The target is a bacterial outer membrane protein of the OmpH family. Its site is almost entirely helical, a long surface on which hydrophobic side chains lie among glutamines and charged residues.

Target sequence: MKPFVVGAWIATFTLLGAGAAAAQQGGGGKVAYVNTQAILKQTPGYAQAESTFTREVETYRVEVQKLQATLDSSASDFEQKSVMLSPTQRDAKRKELTGQQQKLEQRTQELQQKASTRERELLQPIQTKVNSVIEGVRAAGNYAVIFDVSAPNSGIVTADKSLDLTQRVIQQLKSGS

The starting design is a 65-residue minibinder with two helices, the second of which makes most of the contacts.

Starting sequence: MSEREEVRRRYRKLQRQKEELKRRARRSSSSSDDDDDDYDAFSFLQALLDLQEIPIKAAEKLLRL

Co-folded model of the target and the binder:
């Protein structure tokens, strides 16, 4: 007595299924960009990492300055006395000065490597926090990709400023610290 | 090789290292304003450059002997 009413509802369900498939395709492809270098510098803890690094490298600079002072003293003594030295004595003194310069350079290179390792250690936790906040912003805004315009070879010549999420990331870092 | 030639070679090596650090500073800086007391772009690299200057100046003095 009412077979047509059931058939009409079945056809309606078929149309709803097609709409759901279309909705599945509508959400992808949003992009945005950030300047991670600007974000890093404004992240809580960056100034402390910078202060710590500067203070540690100053101790290295003092050590290297002591080697320089030894070399300066030896070089001044040679400059004053060289005219009184034999050719053999001059050659021996020049080799001594070269050895002191080599020691100065070698120690400076060692301390530069130590400083570079220390810089990475101090910045790594801050970089991890920045990356985590950027991922959170990406997911919350349904972005597929967030580009880093501070990266070498980013390839971005110009972009719409409304796509710049740099300040949003900075504000989240400052409020969540 | 004379001791002076060895010093010149080391001086040139140090100059190349200093120039590489300067290139890294320019490449990583977004502000490019180098007369500002805000050291955000260059503070880490400036500390490294200050350390590198010591042996370069010493090598330059040694070349004059």
């Amino acid at each position: 007595m009412k077979p047509f009413v059931v058939g009409a509802w079945i056809a309606t369900f078929t149309l709803l299924g097609a709409g759901a498939a279309a909705a599945q395709q509508g959400g992808g492809g949003k992009v945005a960009y950030v300047n991670t270098q600007a974000i890093l510098k404004q992240t809580p803890g960056y100034a402390q990492a910078e202060s710590t690094f500067t203070r540690e490298v100053e101790t290295y600079r003092v050590e290297v300055q002591k080697l320089q002072a030894t070399l300066d003293s030896s070089a001044s003594d040679f400059e004053q006395k060289s005219v009184m030295l034999s050719p053999t004595q001059r050659d021996a003194k020049r080799k001594e000065l070269t050895g002191q310069q080599q020691k100065l350079e070698q120690r400076t290179q060692e301390l530069q490597q130590k400083a570079s390792t220390r810089e990475r250690e101090l910045l790594q936790p801050i970089q991890t926090k920045v990356n985590s906040v950027i991922e959170g912003v990406r997911a919350a805004g349904n972005y597929a990709v967030i580009f880093d315009v501070s990266a070498p070879n980013s390839g971005i010549v110009t972009a719409d400023k409304s796509l710049d999420l740099t300040q949003r990331v900075i504000q989240q870092l400052k409020s969540g610290s | 090789m004379s001791e002076r030639e060895e010093v010149r070679r080391r001086y040139r090596k140090l100059q190349r290292q200093k120039e590489e650090l300067k290139r890294r500073a320019r490449r990583s800086s977004s502000s490019s304003d180098d007369d500002d007391d805000d050291y955000d772009a260059f503070s880490f690299l400036q500390a490294l450059l200050d350390l590198q200057e010591i042996p370069i100046k010493a090598a330059e003095k040694l070349l004059r002997l």

All structures and effects on binding described here come from computational prediction, and none has been measured in the laboratory. Each variant is made from the working design, meaning the best so far, and is compared with it.

Ala58Ile enlarges a residue in the binder's second helix that only grazes target Leu71, Gln101 and Leu104. The variant ranks lower, and alanine stays. The isoleucine lies against target Gln68, Leu71 and Asp72, so the added contact brings no benefit. A bulky, branched side chain may fit poorly in this partly polar spot.

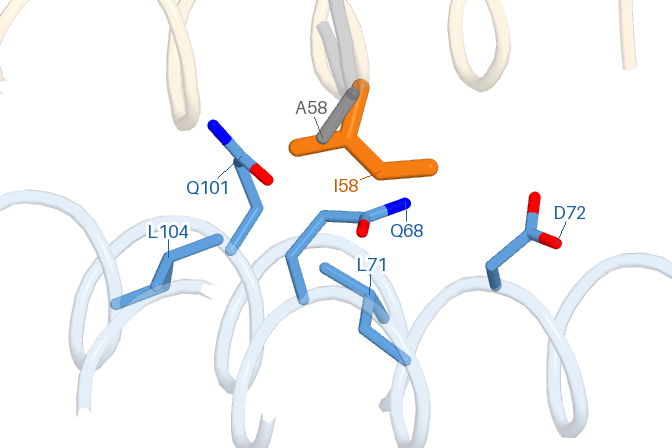
Ala58Ile, with the old side chain in gray, the new one in orange, and target Gln68, Leu71, Asp72, Gln101 and Leu104 in blue. Throughout, dashed lines are the polar contacts of just the one model drawn; the text counts only contacts that most of the models share.

Leu14Tyr replaces a leucine in the first helix that rests against target Glu105. The change is predicted to impair binding and is dropped. The tyrosine finds no lasting contact with the target, which suggests that its ring cannot reproduce the leucine's packing.

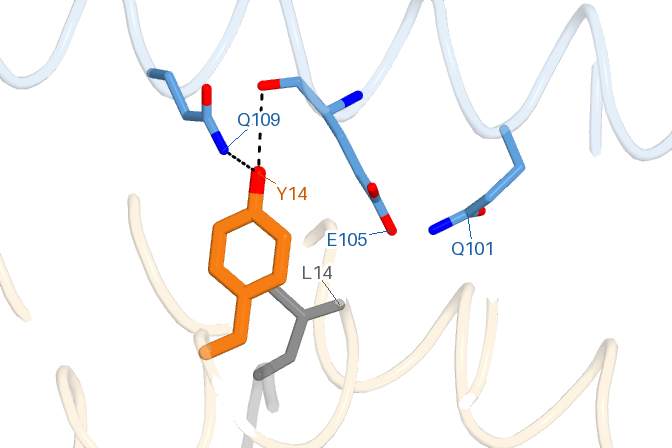
Leu14Tyr, shown with target Gln101, Glu105 and Gln109.

Leu48Tyr and Leu51Ala together alter the middle of the second helix. Binder Leu48 touches target Phe53, while Leu51 sits among target Val57, Tyr60, Arg61, Val64, Leu111 and Gln112. This variant ranks far lower and is set aside. The tyrosine keeps the Phe53 contact and forms hydrogen bonds with target Gln112, Ala115, Ser116 and Glu119, but the alanine hardly reaches the target, and binder Ala47 loses its packing. Emptying the leucine's hydrophobic niche is the likeliest cause, although neither change is tested alone.

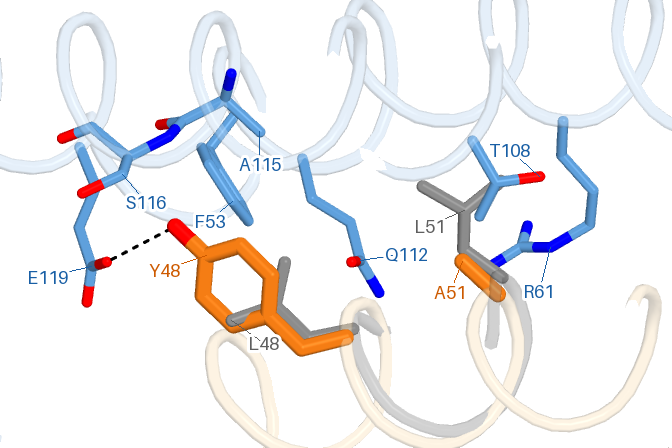
Leu48Tyr and Leu51Ala, with target Phe53, Arg61, Thr108, Gln112, Ala115, Ser116 and Glu119.

Arg10Gln is paired with Asp40Arg. Binder Arg10 contacts target Gln102 and forms a salt bridge with Glu105, while binder Asp40 only brushes target Lys41 and Glu50. The ranking is essentially unchanged, and neither change is kept. The glutamine retains the Gln102 contact, and the new arginine has no stable partner. Binder Lys13 takes over the salt bridge to target Glu105, perhaps making up for the one lost.

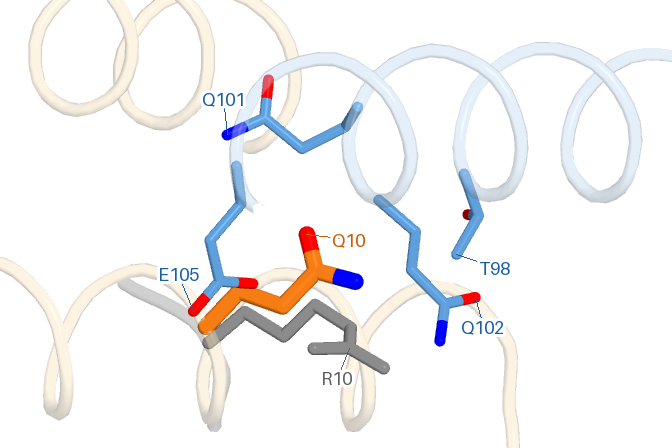
Arg10Gln, with target Thr98, Gln101, Gln102 and Glu105.

Gln52Leu replaces a second-helix glutamine that lies against target Gln112 and hydrogen bonds to it. The variant ranks higher and becomes the working design. The leucine itself only skims Gln112, but contacts shift elsewhere. Binder Arg10 gains a hydrogen bond to target Gln101, and binder Lys61 and Leu62 reach target Ala75 and Leu71, respectively, while binder Pro55 loses its contacts with target Gln101 and Leu104. Leucine may help by favoring the helix or letting it settle differently.

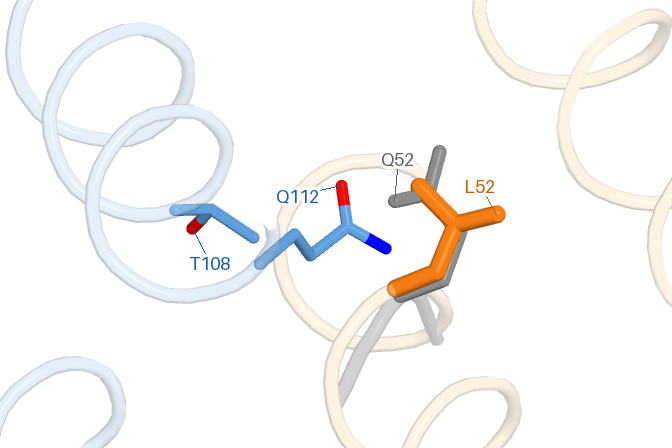
Gln52Leu, with target Thr108 and Gln112.

Ser31Gly removes a first-helix side chain in marginal contact with target Asn35 and Ser150. Predicted binding stays about the same, so serine remains. The glycine makes no persistent contact, and binder Glu3 loses touch with target Thr98. This position appears to contribute little.

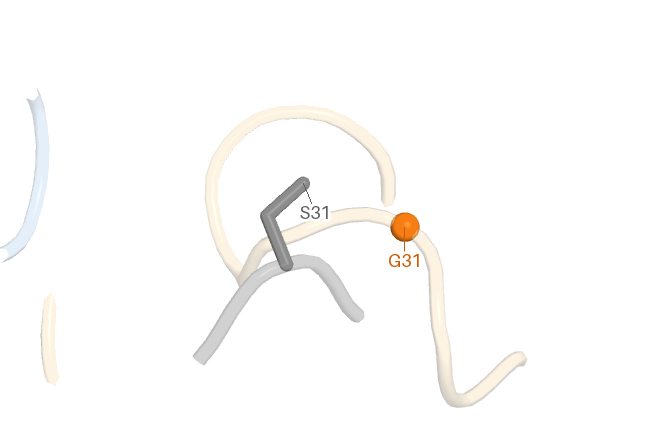
Ser31Gly, with the old binder laid onto the new pose and no target residue near enough to draw.

Ser28Val and Asp40Lys change a first-helix serine that hydrogen bonds to target Gln37 and a second-helix aspartate that grazes target Glu50. The pair ranks level with the working design and is not carried forward. The valine only brushes Gln37, and the lysine, like arginine before it, finds no steady partner. The hydrogen bond seems dispensable, and a positive charge at binder position 40 shows no benefit in either pairing.

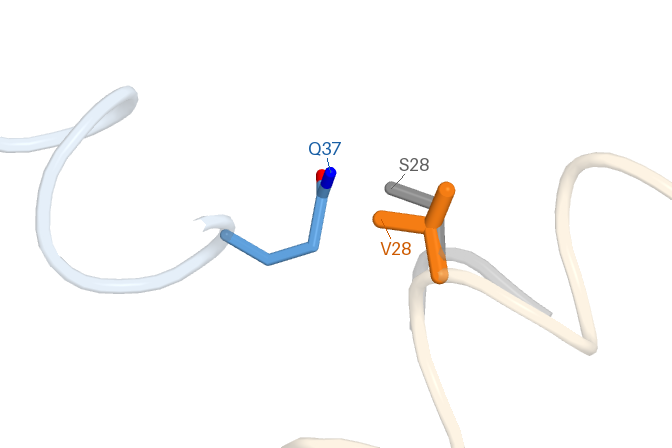
Ser28Val, with target Gln37.

Lys61Arg alters a residue near the end of the second helix that rests on target Asp72 and Ala75. It leaves the ranking much as it was, and lysine is retained. The arginine forms salt bridges with target Asp72 and Glu79 and a hydrogen bond with Ser76. These may gain little in competition with water, or be offset as binder Arg4 approaches the like-charged target Arg94.

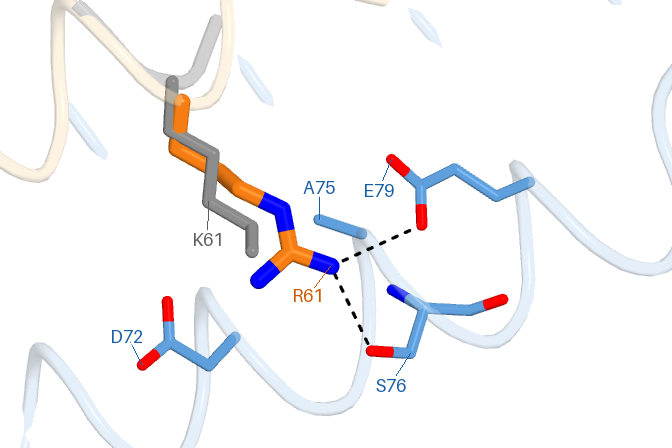
Lys61Arg, with target Asp72, Ala75, Ser76 and Glu79.

Ala59Gln lengthens a second-helix residue that just reaches target Gln101. The change is predicted to impair binding severely and is discarded. The glutamine presses against Gln101, while binder Arg10 loses its hydrogen bond to that residue and binder Glu3 and Lys61 lose packing contacts. The longer side chain may crowd this part of the site and shift the binder.

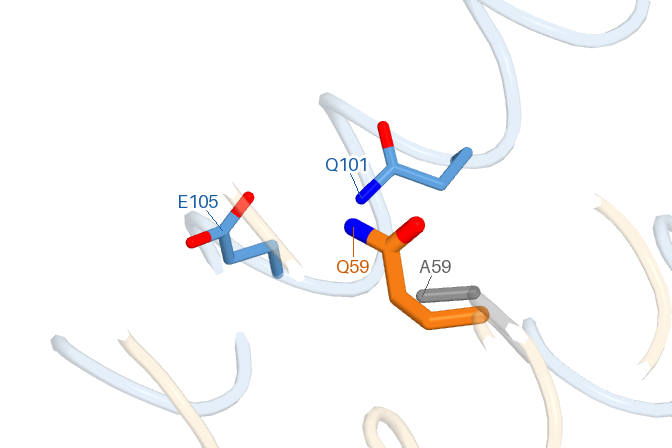
Ala59Gln, with target Gln101 and Glu105.

Ile54Asn puts a polar residue in the second helix where isoleucine contacts target Arg61, Val64, Gln68 and Leu104. It ranks lower, so isoleucine stays. The asparagine still touches Val64 and hydrogen bonds to Gln68, but it gives up the other two contacts, and binder Leu51 loses target Val64. One hydrogen bond probably cannot repay the lost hydrophobic packing.

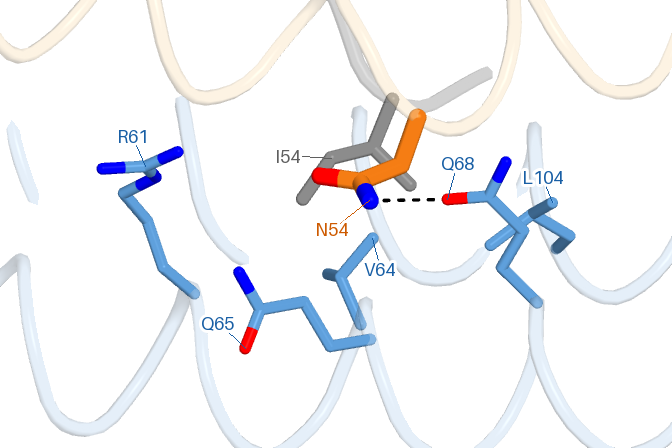
Ile54Asn, with target Arg61, Val64, Gln65, Gln68 and Leu104.

Pro55Leu comes with Leu62Phe, both in the second helix. The proline lies against target Glu105 and Thr108, and the leucine against target Leu71, Leu97 and Gln101. The variant ranks far lower and is not kept. The prediction cannot place it reliably on the target, so there are no new contacts to interpret. Removing proline may alter the helix's shape, or the larger side chains may not fit, but the two changes cannot be separated.

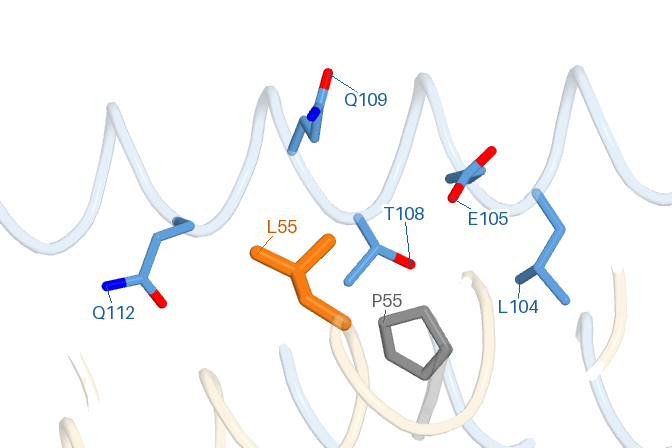
Pro55Leu, with target Leu104, Glu105, Thr108, Gln109 and Gln112.

Ala59Asn places a shorter amide at the alanine that lightly touches target Gln101. Binding is predicted to be impaired, and alanine remains. The asparagine meets Gln101 and hydrogen bonds to it with no losses elsewhere, so the contacts do not explain the result. Taken with the glutamine variant, it suggests a preference for a small, helix-favoring residue here.

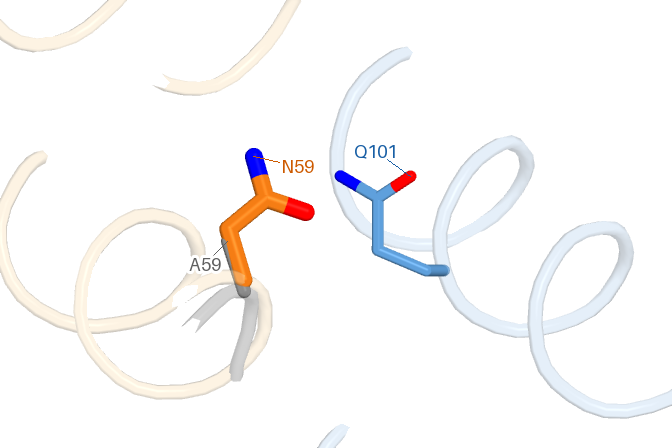
Ala59Asn, with target Gln101.

Phe44Met and Ala58Ser change widely separated parts of the second helix. The phenylalanine contacts target Tyr46, Ala49, Glu50, Phe53, Glu119 and Leu123, while the alanine skims target Leu71, Gln101 and Leu104. Together they are predicted to improve binding, and both enter the working design. The methionine covers a smaller patch, made of target Glu50, Phe53 and Glu119. The serine and the backbone of binder Pro55 both hydrogen bond to target Gln101, which loses its bond to binder Arg10. The gain could reflect methionine's flexibility, serine's compact polar contact, or both.

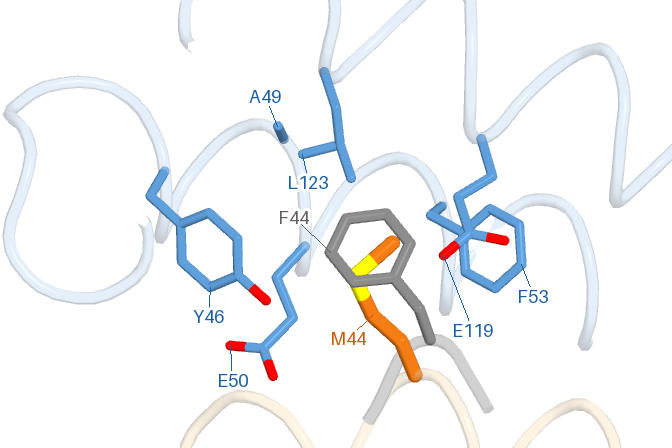
Phe44Met, with target Tyr46, Ala49, Glu50, Phe53, Glu119 and Leu123.

Leu65Phe enlarges the binder's C-terminal residue, which rests on target Ala75 and Glu79. There is no clear change in rank, and leucine is kept. The ring additionally reaches target Phe78 and Leu97, but extra packing may count for little at a chain end that is likely to be mobile.

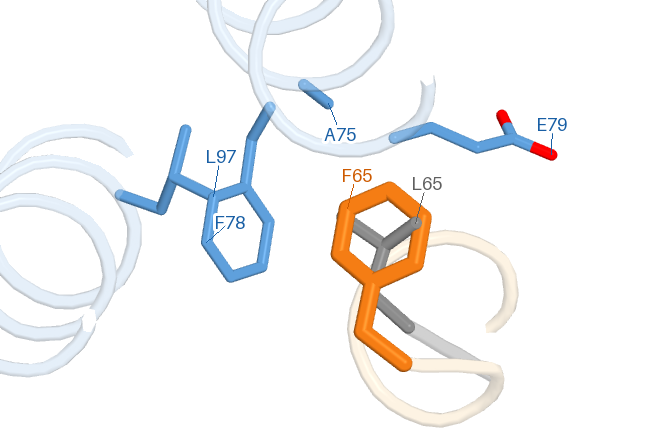
Leu65Phe, with target Ala75, Phe78, Glu79 and Leu97.

Arg24Lys exchanges one basic residue for another at a first-helix position in faint contact with target Glu119. The variant ranks about the same and is not adopted. The lysine has no lasting target contact, consistent with a peripheral position.

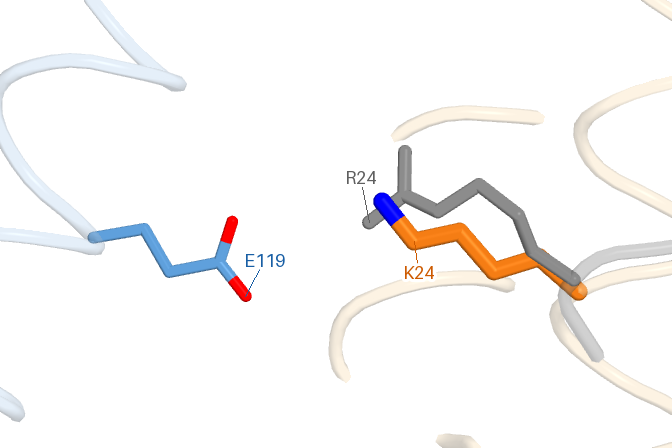
Arg24Lys, with target Glu119.

The best design overall carries Phe44Met, Gln52Leu and Ala58Ser. It ranks far higher than the starting design, and its interface is predicted with confidence.

Final sequence: MSEREEVRRRYRKLQRQKEELKRRARRSSSSSDDDDDDYDAFSMLQALLDLLEIPIKSAEKLLRL

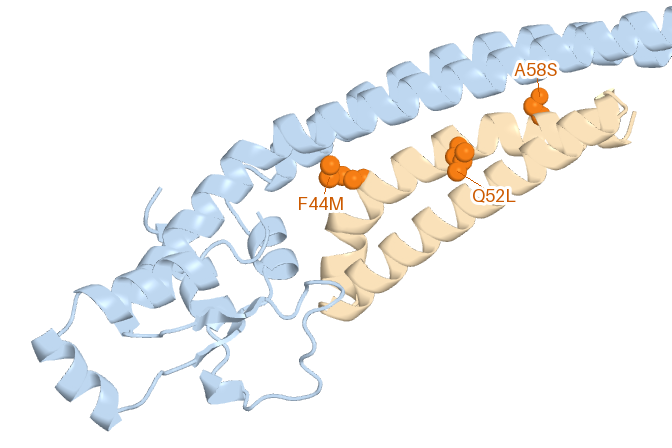
The final complex, with the target in pale blue, the binder in pale orange, and the side chains that differ from the start as orange spheres.

For this target, the predictions favor a hydrophobic stripe along the binder's second helix. Binder Met44 and Leu48 cover target Phe53, binder Leu51 and Ile54 fill the stretch from target Val57 to Gln68, and binder Leu62 meets target Leu97. Positions 51 and 54 appear to need sizeable aliphatic side chains, and leucine is preferred to glutamine at 52 despite making little contact. Around target Gln101, small residues are favored: alanine at binder position 59 and serine at 58, the latter supported only together with Met44. Binder Pro55 and Leu62 are best retained until tested separately. On the first helix, Leu14 and a nearby positive charge suit target Glu105.

The predictions argue against added bulk at binder positions 58 and 59, tyrosine at 14, and trading hydrophobic packing in the center for hydrogen bonds. The changes tried at 10, 24, 28, 31, 40, 61 and 65 make little difference, even where they add salt bridges or packing, so a close fit in the middle of the site seems to matter more than extra contacts at its edges.